Mutating an antibody Fv against Flavobacterium acyl carrier protein

The target is acyl carrier protein from Flavobacterium: MNKQETIQELKAIVKPYILNQEAFDSLTEDTDFINDLKINSANLVDVILDIEEKYNILIDNESMERMINVKAAMAIIETKLAEKSSESPEK

Starting Fv, with VH and VL each numbered sequentially: VH: QVQLVQSGAEVKKPGASVKVSCKASGYTITEYERGWFRQAPGQGLEWIGDIDTRDDETNYNEIFKGKATMTADTSTNTAYMELSSLRSEDTAVYYCSRQSFGLSWVYWGQGTLVTVSS VL: DIQMTQRPDSLSASVGDRVTMSCKSSQSLPGNTPHSNPLTWYQQKPGQPPKLLIYWARRRASGVPDRFSGSGSGTDFTFTISSLQPEDIATYYCQNFDADLWTFGQGTKVEIK

Predicted structure:
Amino acid sequence: MNKQETIQELKAIVKPYILNQEAFDSLTEDTDFINDLKINSANLVDVILDIEEKYNILIDNESMERMINVKAAMAIIETKLAEKSSESPEK
Amino acid sequence: QVQLVQSGAEVKKPGASVKVSCKASGYTITEYERGWFRQAPGQGLEWIGDIDTRDDETNYNEIFKGKATMTADTSTNTAYMELSSLRSEDTAVYYCSRQSFGLSWVYWGQGTLVTVSS
Amino acid sequence: DIQMTQRPDSLSASVGDRVTMSCKSSQSLPGNTPHSNPLTWYQQKPGQPPKLLIYWARRRASGVPDRFSGSGSGTDFTFTISSLQPEDIATYYCQNFDADLWTFGQGTKVEIK
């Protein structure tokens, strides 16, 4: 997975929900969704659903707890893509 | 891993106040709002309110405005809920809870029984 | 505000039975898609806090056995235990979140015959 391309895709997904424009403009893989971008709890659902739709994956509630920043989101996406391939061979 | 531990049971007279504490501990990846709920004997669950521990923003059920006051101390990772002007119908188990990423109340304290009797 | 009404108030069933209960909202919830306003199901055993079972109407929380399921849309939601076990004796609550308000149904108590 291209790291920079994935960062740009995640940036687009979170954009409608951010409350801290400065942190968004300088977004890196270490950027925290809640503490830096100030995305509220209600909108975090929409971020997760948009990620699931974008990558055609299922993110369980334990994984949601670990999705604190962009790097964690990229790692979870990679893991869930690998799990999907295992569960549905020949996809 | 995440645990919410509440203060112990209280017995109060009508007209008194009570302050219930809820200390969070364990591994926490994300910060979420702390909520308060009550359950009268033999009854269902009732949402009192929630507090964003980052900026102390509160959201109260209208029924509890003026009755409940929520506060938080981030240095001890403890939330508090104070009930004033207690009446016998305030006898209930009071729960604190923490949201998960996904708008569900996943982590719950053990509950605090508050008994109001003359 | 949205009111959540559960049916039945209580039920008795045998171990191994399929158990179904309903939760009805006073207004249509947005839909069954992942972007809908989610409906949640909790289990509460006597003397214990609630335990999350189902979120977003149909997703099982981690560690929840697959005998528990949720379905529904609009105003009508269903929670099912496909094969009732003795440890499933509890009261089950549905819950909605709308306009910054958390609303619970009154609960359905499940007992073993």
């Amino acid at each position: 997975m291209n790291k920079q391309e994935t960062i740009q895709e995640l940036k687009a997904i979170v954009k409608p929900y951010i409350l801290n424009q400065e942190a968004f403009d300088s977004l890196t893989e270490d950027t925290d969704f809640i503490n830096d971008l100030k995305i509220n709890s209600a909108n975090l659902v929409d971020v997760i659903l948009d990620i699931e739709e974008k990558y055609n994956i299922l993110i369980d509630n334990e994984s949601m707890e670990r999705m604190i920043n962009v790097k964690a989101a990229m790692a979870i996406i990679e893991t869930k893509l690998a799990e999907k391939s295992s569960e549905s061979p020949e996809k | 891993q995440v645990q919410l531990v509440q203060s112990g049971a209280e017995v109060k007279k009508p007209g008194a106040s009570v302050k219930v504490s809820c200390k969070a501990s364990g591994y926490t990846i994300t910060e979420y709002e702390r909520g308060w709920f009550r359950q009268a004997p033999g009854q269902g669950l009732e949402w009192i309110g929630d507090i964003d521990t980052r900026d102390d923003e509160t959201n109260y059920n209208e029924i509890f405005k003026g009755k409940a006051t929520m506060t938080a101390d981030t240095s001890t990772n403890t939330a508090y809920m104070e009930l004033s002007s207690l009446r016998s119908e305030d006898t209930a188990v009071y729960y604190c809870s923490r949201q998960s990423f996904g708008l569900s109340w996943v982590y719950w304290g053990q509950g605090t029984l508050v008994t109001v009797s003359s | 505000d949205i009111q959540m009404t559960q049916r039945p108030d209580s039920l008795s069933a045998s171990v191994g039975d399929r158990v179904t209960m309903s939760c009805k909202s006073s207004q249509s919830l947005p839909g069954n898609t992942p972007h809908s306003n989610p409906l949640t199901w909790y289990q509460q055993k006597p003397g214990q806090p609630p335990k999350l079972l189902i979120y977003w109407a149909r997703r099982r929380a981690s560690g929840v056995p697959d005998r528990f399921s949720g379905s529904g849309s609009g105003t009508d939601f269903t929670f099912t235990i496909s094969s009732l076990q003795p440890e499933d004796i509890a009261t089950y609550y549905c819950q909605n979140f709308d306009a910054d308000l958390w609303t619970f149904g009154q609960g359905t108590k499940v007992e073993i015959k």

All structures and binding effects here are model predictions, so experiments might show something different.

1. With VH p.Thr30Phe and VH p.Arg54His, the mutant ranks about level with the starting Fv, which remains the parent sequence. In CDR-H1, Phe30 lies against target Glu65 where threonine met Ile68, while His54 in CDR-H2 gives up arginine's contact with target Ile34. The pose shifts and VH Leu103 moves from target Ser41, Ala42 and Val45 to Asn61, suggesting an even trade.

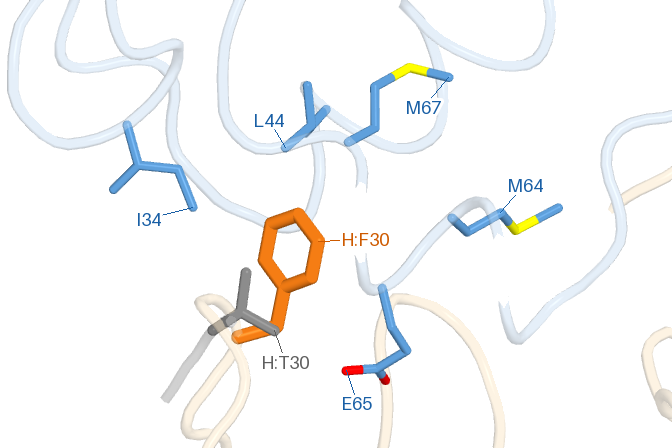
VH p.Thr30Phe near target Ile34 and Glu65, with the old side chain gray, the new one orange and target residues blue. Throughout, dashed lines are the polar contacts of just the one model drawn; the text counts only contacts that most of the models share.

2. VH p.Glu31Asp plus VL p.His35Asp leaves the ranking essentially unchanged, and neither is kept. VH position 31 has no steady partner with either acid, and VL Asp35 rests on target Leu49 as histidine did. Elsewhere, VL Asn32 picks up target Asp46 while VH Leu103 loses target Ala42.

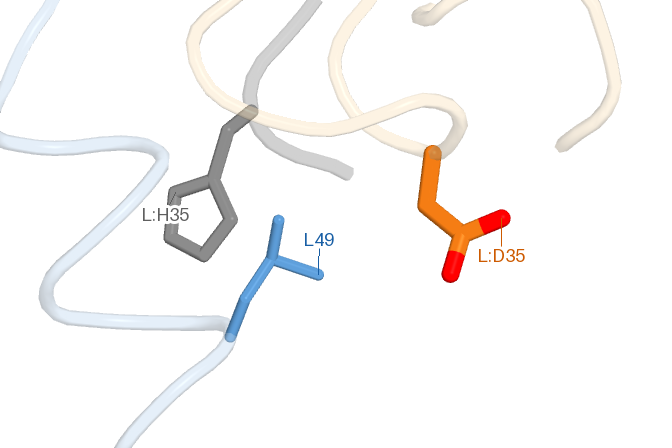
VL p.His35Asp beside target Leu49.

3. The mutant carrying VL p.Tyr55Phe and VL p.Arg59Lys ranks lower and is dropped. In the parent sequence, framework Tyr55 hydrogen-bonds to the backbone of target Asn61, and Arg59 in CDR-L2 forms a salt bridge with target Glu52. The mutant has no reliable pose. Phenylalanine lacks the hydroxyl and lysine has less reach than arginine, so either conservative change could be responsible.

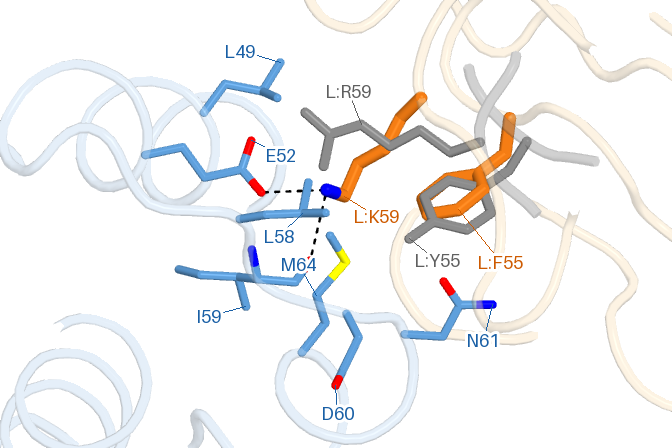
VL p.Tyr55Phe and p.Arg59Lys with target Glu52, Asn61 and Met64.

4. Combining VH p.Ser100Thr with VL p.Thr33Arg ranks higher, giving a new parent sequence. Thr33 in CDR-L1 had no steady partner, whereas arginine forms salt bridges with target Asp46, Asp50 and Glu53 and lies across Leu49. In CDR-H3, Thr100 settles against target Glu65, which serine only grazed. Matching a positive charge to this acidic helix face is a plausible source of the gain, though the two mutations are not tested separately.

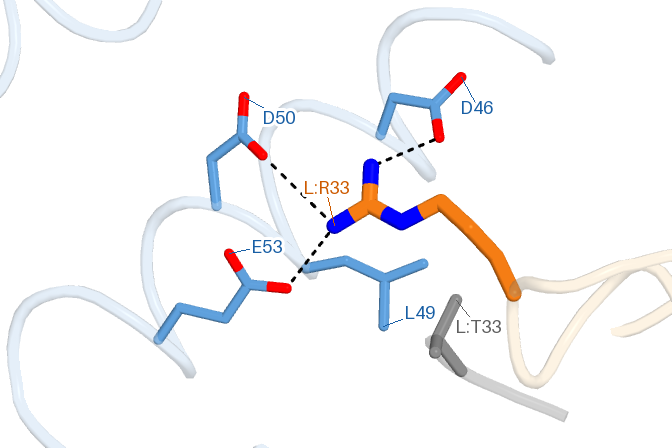
VL p.Thr33Arg among target Asp46, Leu49, Asp50 and Glu53.

5. VH p.Tyr32Arg, p.Thr100Val and p.Tyr107Ile, together with VL p.Arg59Leu, rank far lower and are discarded. Previously, VH Tyr32 touched target Ser41, and VH Thr100 and, faintly, Tyr107 met target Glu65. No dependable pose shows what replaces these contacts. Leucine cannot reproduce the salt bridge from VL Arg59 to target Glu52, making it one suspect among several.

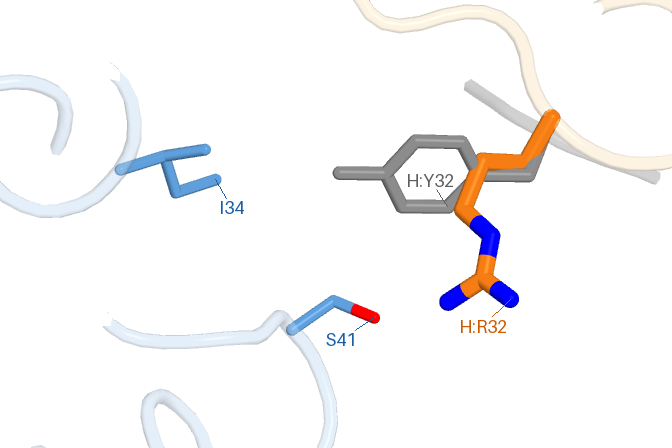
VH p.Tyr32Arg near target Ile34 and Ser41.

6. Pairing VL p.Tyr55Thr with VL p.Arg59Lys puts the mutant far lower than the parent sequence, which stays. The complex cannot be placed with confidence. Threonine has a hydroxyl but is probably too short to reach the backbone of target Asn61 as tyrosine does, and lysine may fit less well than arginine against target Glu52 and Leu58.

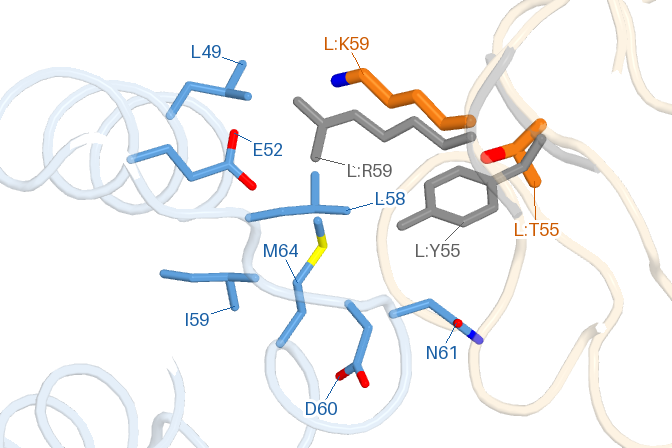
VL p.Tyr55Thr and p.Arg59Lys with target Glu52, Leu58 and Asn61.

7. A mutant with VH p.Ile29Phe and VL p.Tyr55Phe, p.Arg59Asn and p.Ser62Lys ranks far lower and is set aside. VH Ile29 had rested on target Glu65, Arg66 and Ile68, while the three VL residues supplied polar bonds to target Glu52, Asn61 and Glu62. Disturbing that network could explain the lack of a trustworthy pose, but no single mutation can be blamed.

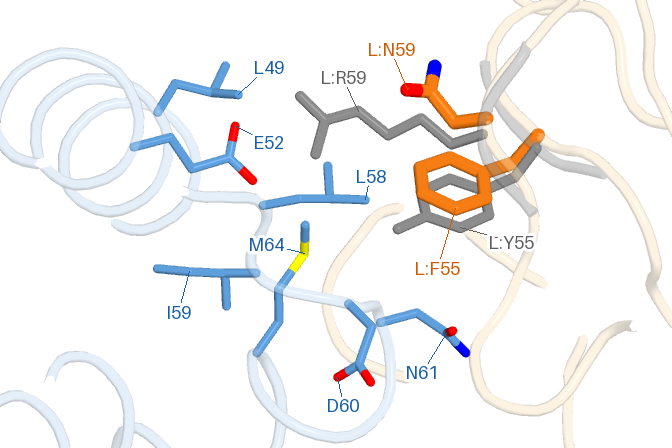
VL p.Tyr55Phe and p.Arg59Asn near target Glu52 and Asn61.

8. VL p.Arg33Phe with VL p.Tyr55Arg ranks far lower, so the parent sequence stands. Phenylalanine cannot make the salt bridges to target Asp46, Asp50 and Glu53, and the other mutation removes the tyrosine that bonded to target Asn61. With the new pose uncertain, it is only an inference that these losses cause the drop.

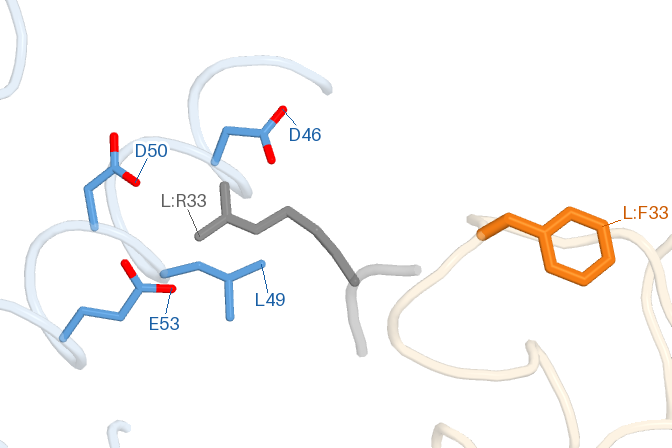
VL p.Arg33Phe with target Asp46, Leu49, Asp50 and Glu53.

9. Introducing VH p.Asp52Tyr and p.Phe101Ile alongside VL p.Pro38Leu and p.Ala61Leu yields a higher rank, and all four enter the parent sequence. VH Ile101 retains phenylalanine's contacts with target Leu44 and Met64, though not Val45, which VL Leu38 now reaches. VL Leu61 leans on target Asn61, and VH Tyr52 only brushes target Ile34 and Asn35. The pose shifts, returning VH Leu103 to target Ser41, Ala42 and Val45. A better overall hydrophobic fit seems likely.

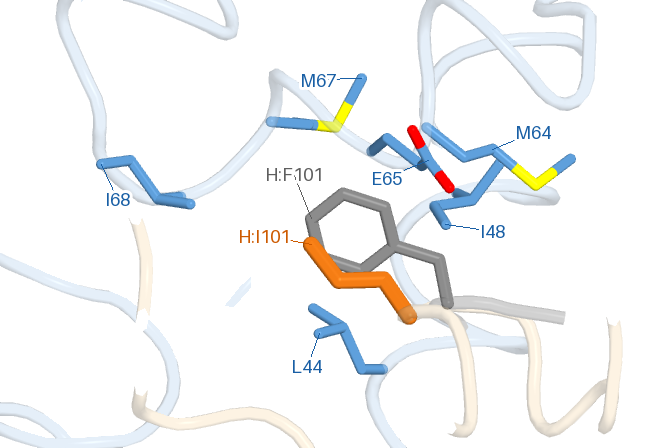
VH p.Phe101Ile near target Leu44, Ile48 and Met64.

10. After VL p.Leu38Ser and VL p.Ser62Asn, the Fv ranks lower, and both are rejected. Ser38 loses leucine's contact with target Val45, and VL Asn32 loses a hydrogen bond to target Asp46. Asn62 gains hydrogen bonds to target Asp60 and Glu62, but these apparently do not compensate, perhaps because exposed polar groups bond just as readily to water.

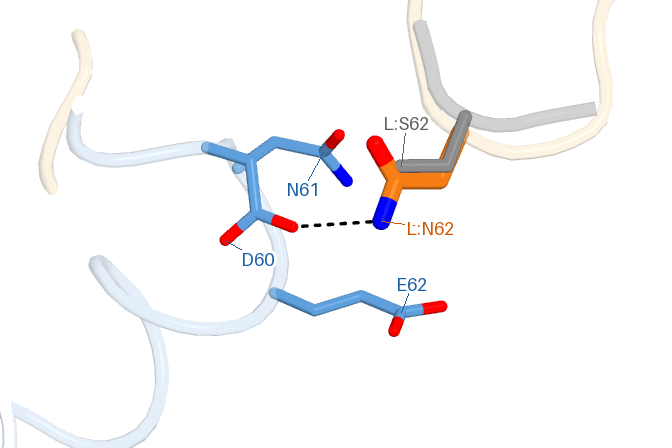
VL p.Ser62Asn beside target Asp60, Asn61 and Glu62.

11. VH p.Leu103Pro and VL p.Leu38Met together rank about the same and are not carried forward. Pro103 touches target Asn61 instead of Ser41, Ala42 and Val45, while Met38 only skims target Val45. The contacts do not explain why these losses cost so little.

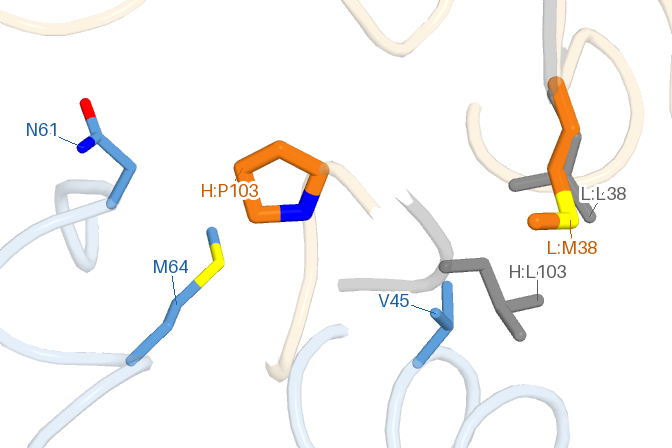
VH p.Leu103Pro and VL p.Leu38Met with target Val45, Asn61 and Met64.

12. The CDR-H3 pair VH p.Gly102Val and p.Tyr107Ser ranks lower and is not kept. Val102 presses on target Met64, which glycine hardly reached, and position 107 has no steady contact either way. Meanwhile, VL Tyr55 loses both target Met64 and its bond to the Asn61 backbone. The added valine bulk may displace this tyrosine, although an indirect effect of Ser107 is also possible.

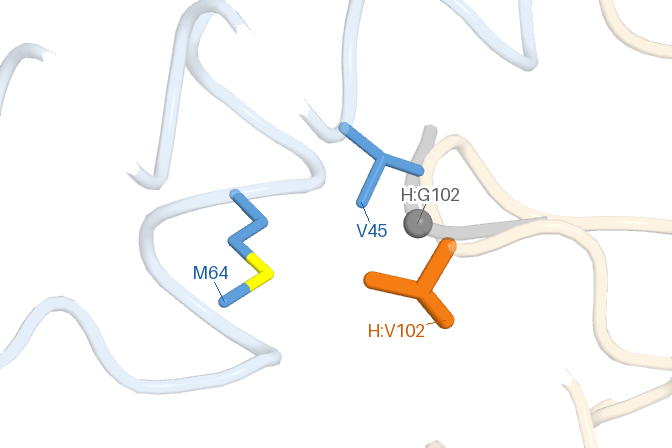
VH p.Gly102Val near target Val45 and Met64.

13. With VL p.Pro34His and VL p.Ser36Ile in CDR-L1, the mutant ranks far higher and becomes the parent sequence. Where proline had no steady contact, His34 sits against target Asp46, Leu49 and Asp50 and hydrogen-bonds to Asp50. Ile36 exchanges serine's hydrogen bond to target Asp46 for contact with Leu49. VL Arg33 also gains a hydrogen bond to target Tyr17, and VH Thr30 meets target Ile68. The pair seems to suit a helix face where acids flank a leucine.

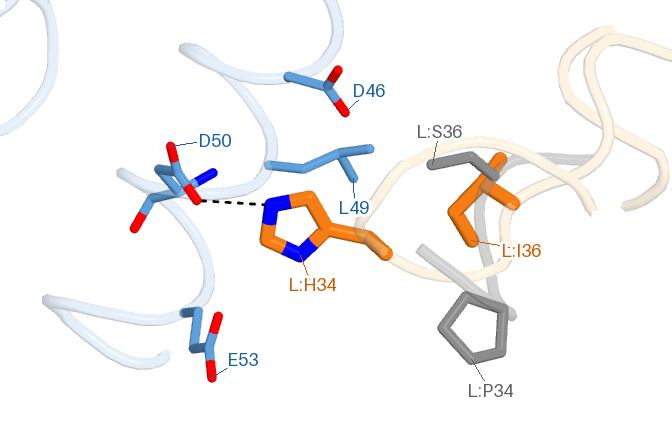
VL p.Pro34His and p.Ser36Ile with target Asp46, Leu49 and Asp50.

14. VH p.Glu33Arg plus VL p.Asn32Ser ranks lower, leaving the parent sequence in place. VL Asn32 hydrogen-bonded to target Asp46, which the shorter serine scarcely reaches. VH position 33 has no steady contact before or after, but nearby VH Thr30 and Tyr32 lose target Ile68 and Ile34, so the charge reversal may contribute indirectly.

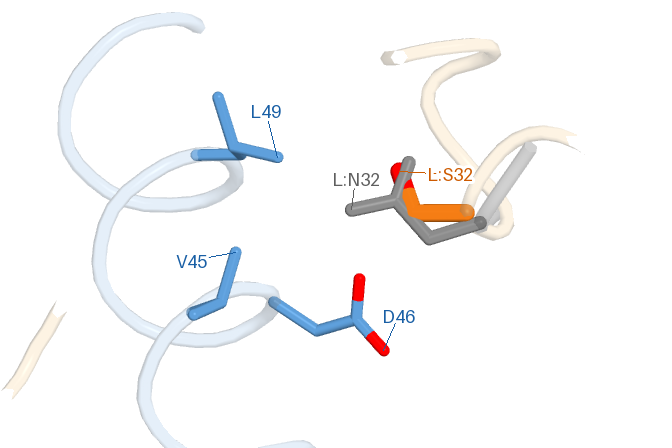
VL p.Asn32Ser near target Val45, Asp46 and Leu49.

15. Making VH p.Thr30Asp and VL p.Arg33Gln hardly moves the rank, so neither is adopted. Asp30 loses target Ile68, while Gln33 preserves the hydrogen bond to target Tyr17 and adds one to Asp50. Arg33 no longer shows its earlier salt bridges in this parent sequence, which may be why a neutral donor can stand in.

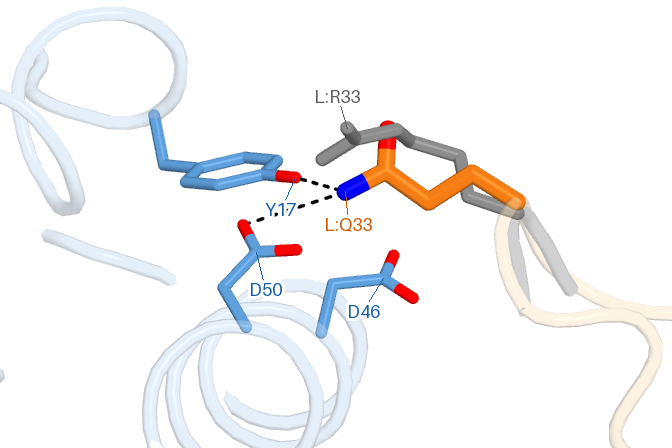
VL p.Arg33Gln with target Tyr17, Asp46 and Asp50.

16. The combination of VH p.Thr30Tyr and VL p.Trp56Leu ranks lower and is dropped. Trp56 in CDR-L2 spans target Val45, Leu49 and Met64, whereas leucine makes only glancing contact with Val45 and Met64. Tyr30 adds a hydrogen bond to target Asp32 and contact with Ile34, apparently too little to offset losing the broad indole ring.

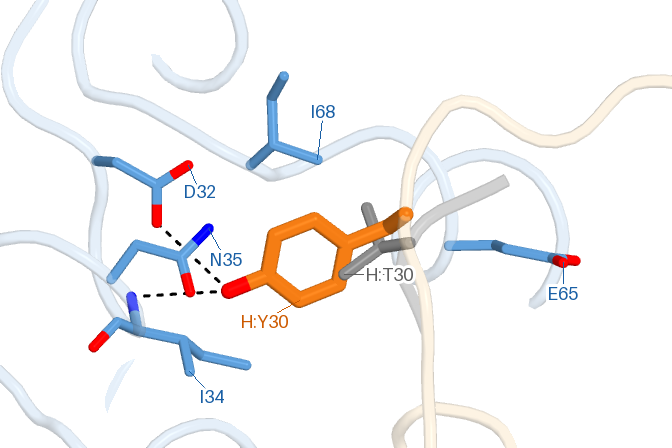
VH p.Thr30Tyr near target Asp32, Ile34 and Ile68.

17. Carrying VH p.Ile29Arg, p.Arg54Ser and p.Ile101Arg plus VL p.Trp56Asp, this mutant ranks far lower and is discarded. No credible pose emerges. VH Ile101 and VL Trp56 had covered target Leu44, Val45, Leu49 and Met64, and burying charges on that nonpolar patch would probably be costly. The arginine at VH position 54 that bonded to target Asn35 is gone too.

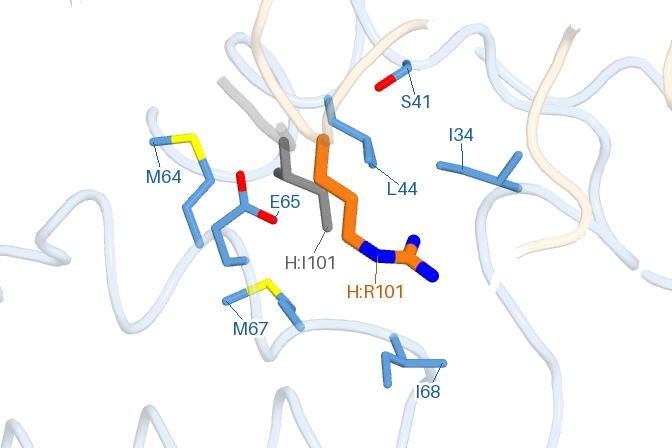
VH p.Ile101Arg with target Leu44, Met64 and Met67.

18. VH p.Arg54Tyr and p.Thr100Gly, joined by VL p.Asn32Thr and p.His34Phe, rank far lower and are not retained. VH Tyr54, VL Thr32 and VL Phe34 lack their predecessors' hydrogen bonds to target Asn35, Asp46 and Asp50, respectively, and VH Gly100 barely reaches target Glu65. Phe34 still contacts target Leu49 and Asp50, so the lost polar bonds plausibly matter, though their shares are unknown.

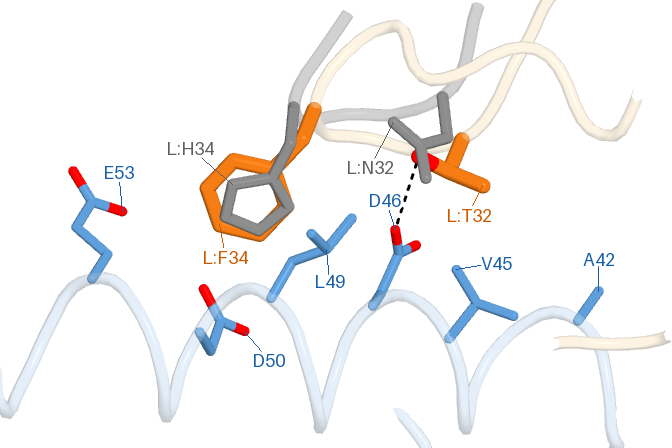
VL p.His34Phe and p.Asn32Thr near target Asp46, Leu49 and Asp50.

The best design overall is mutant 13, which ranks far higher than the starting Fv and has a confidently predicted interface. It carries VH p.Asp52Tyr, p.Ser100Thr and p.Phe101Ile, with VL p.Thr33Arg, p.Pro34His, p.Ser36Ile, p.Pro38Leu and p.Ala61Leu.

Its sequence is: VH: QVQLVQSGAEVKKPGASVKVSCKASGYTITEYERGWFRQAPGQGLEWIGDIYTRDDETNYNEIFKGKATMTADTSTNTAYMELSSLRSEDTAVYYCSRQTIGLSWVYWGQGTLVTVSS VL: DIQMTQRPDSLSASVGDRVTMSCKSSQSLPGNRHHINLLTWYQQKPGQPPKLLIYWARRRLSGVPDRFSGSGSGTDFTFTISSLQPEDIATYYCQNFDADLWTFGQGTKVEIK

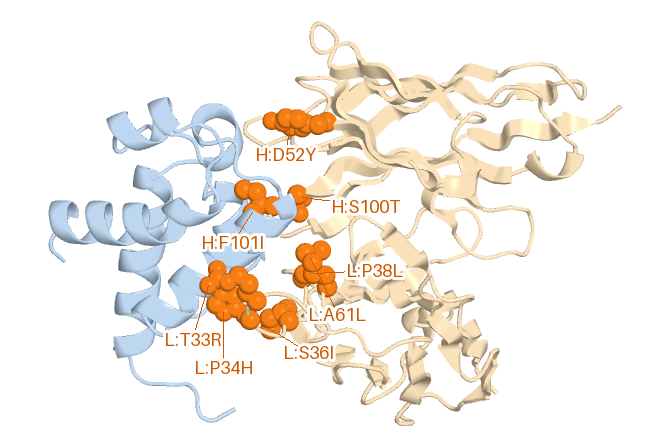
The whole final complex, with the target pale blue, the Fv pale orange and side chains that differ from the start as orange spheres.

Against this target, the predictions favor hydrophobic coverage of Leu44, Val45, Leu49 and Met64, supplied by a large aromatic at VL Trp56 and aliphatic side chains at VH Ile101 and VL Ile36. Beside that patch, they favor hydrogen-bond donors in CDR-L1: VL Asn32 for target Asp46, VL His34 for target Asp50, and arginine or glutamine at VL position 33 for target Tyr17.

They also favor keeping VL Tyr55 against the backbone of target Asn61 and VL Arg59 against target Glu52. Every mutant altering either loses a reliable pose, although neither is ever changed alone. VH positions 30 and 103 look more tolerant. The changes to avoid, as far as these combined mutations show, are charges at VH position 101 or VL position 56, extra bulk at VH Gly102, and giving up hydrophobic contact for hydrogen bonds at the rim.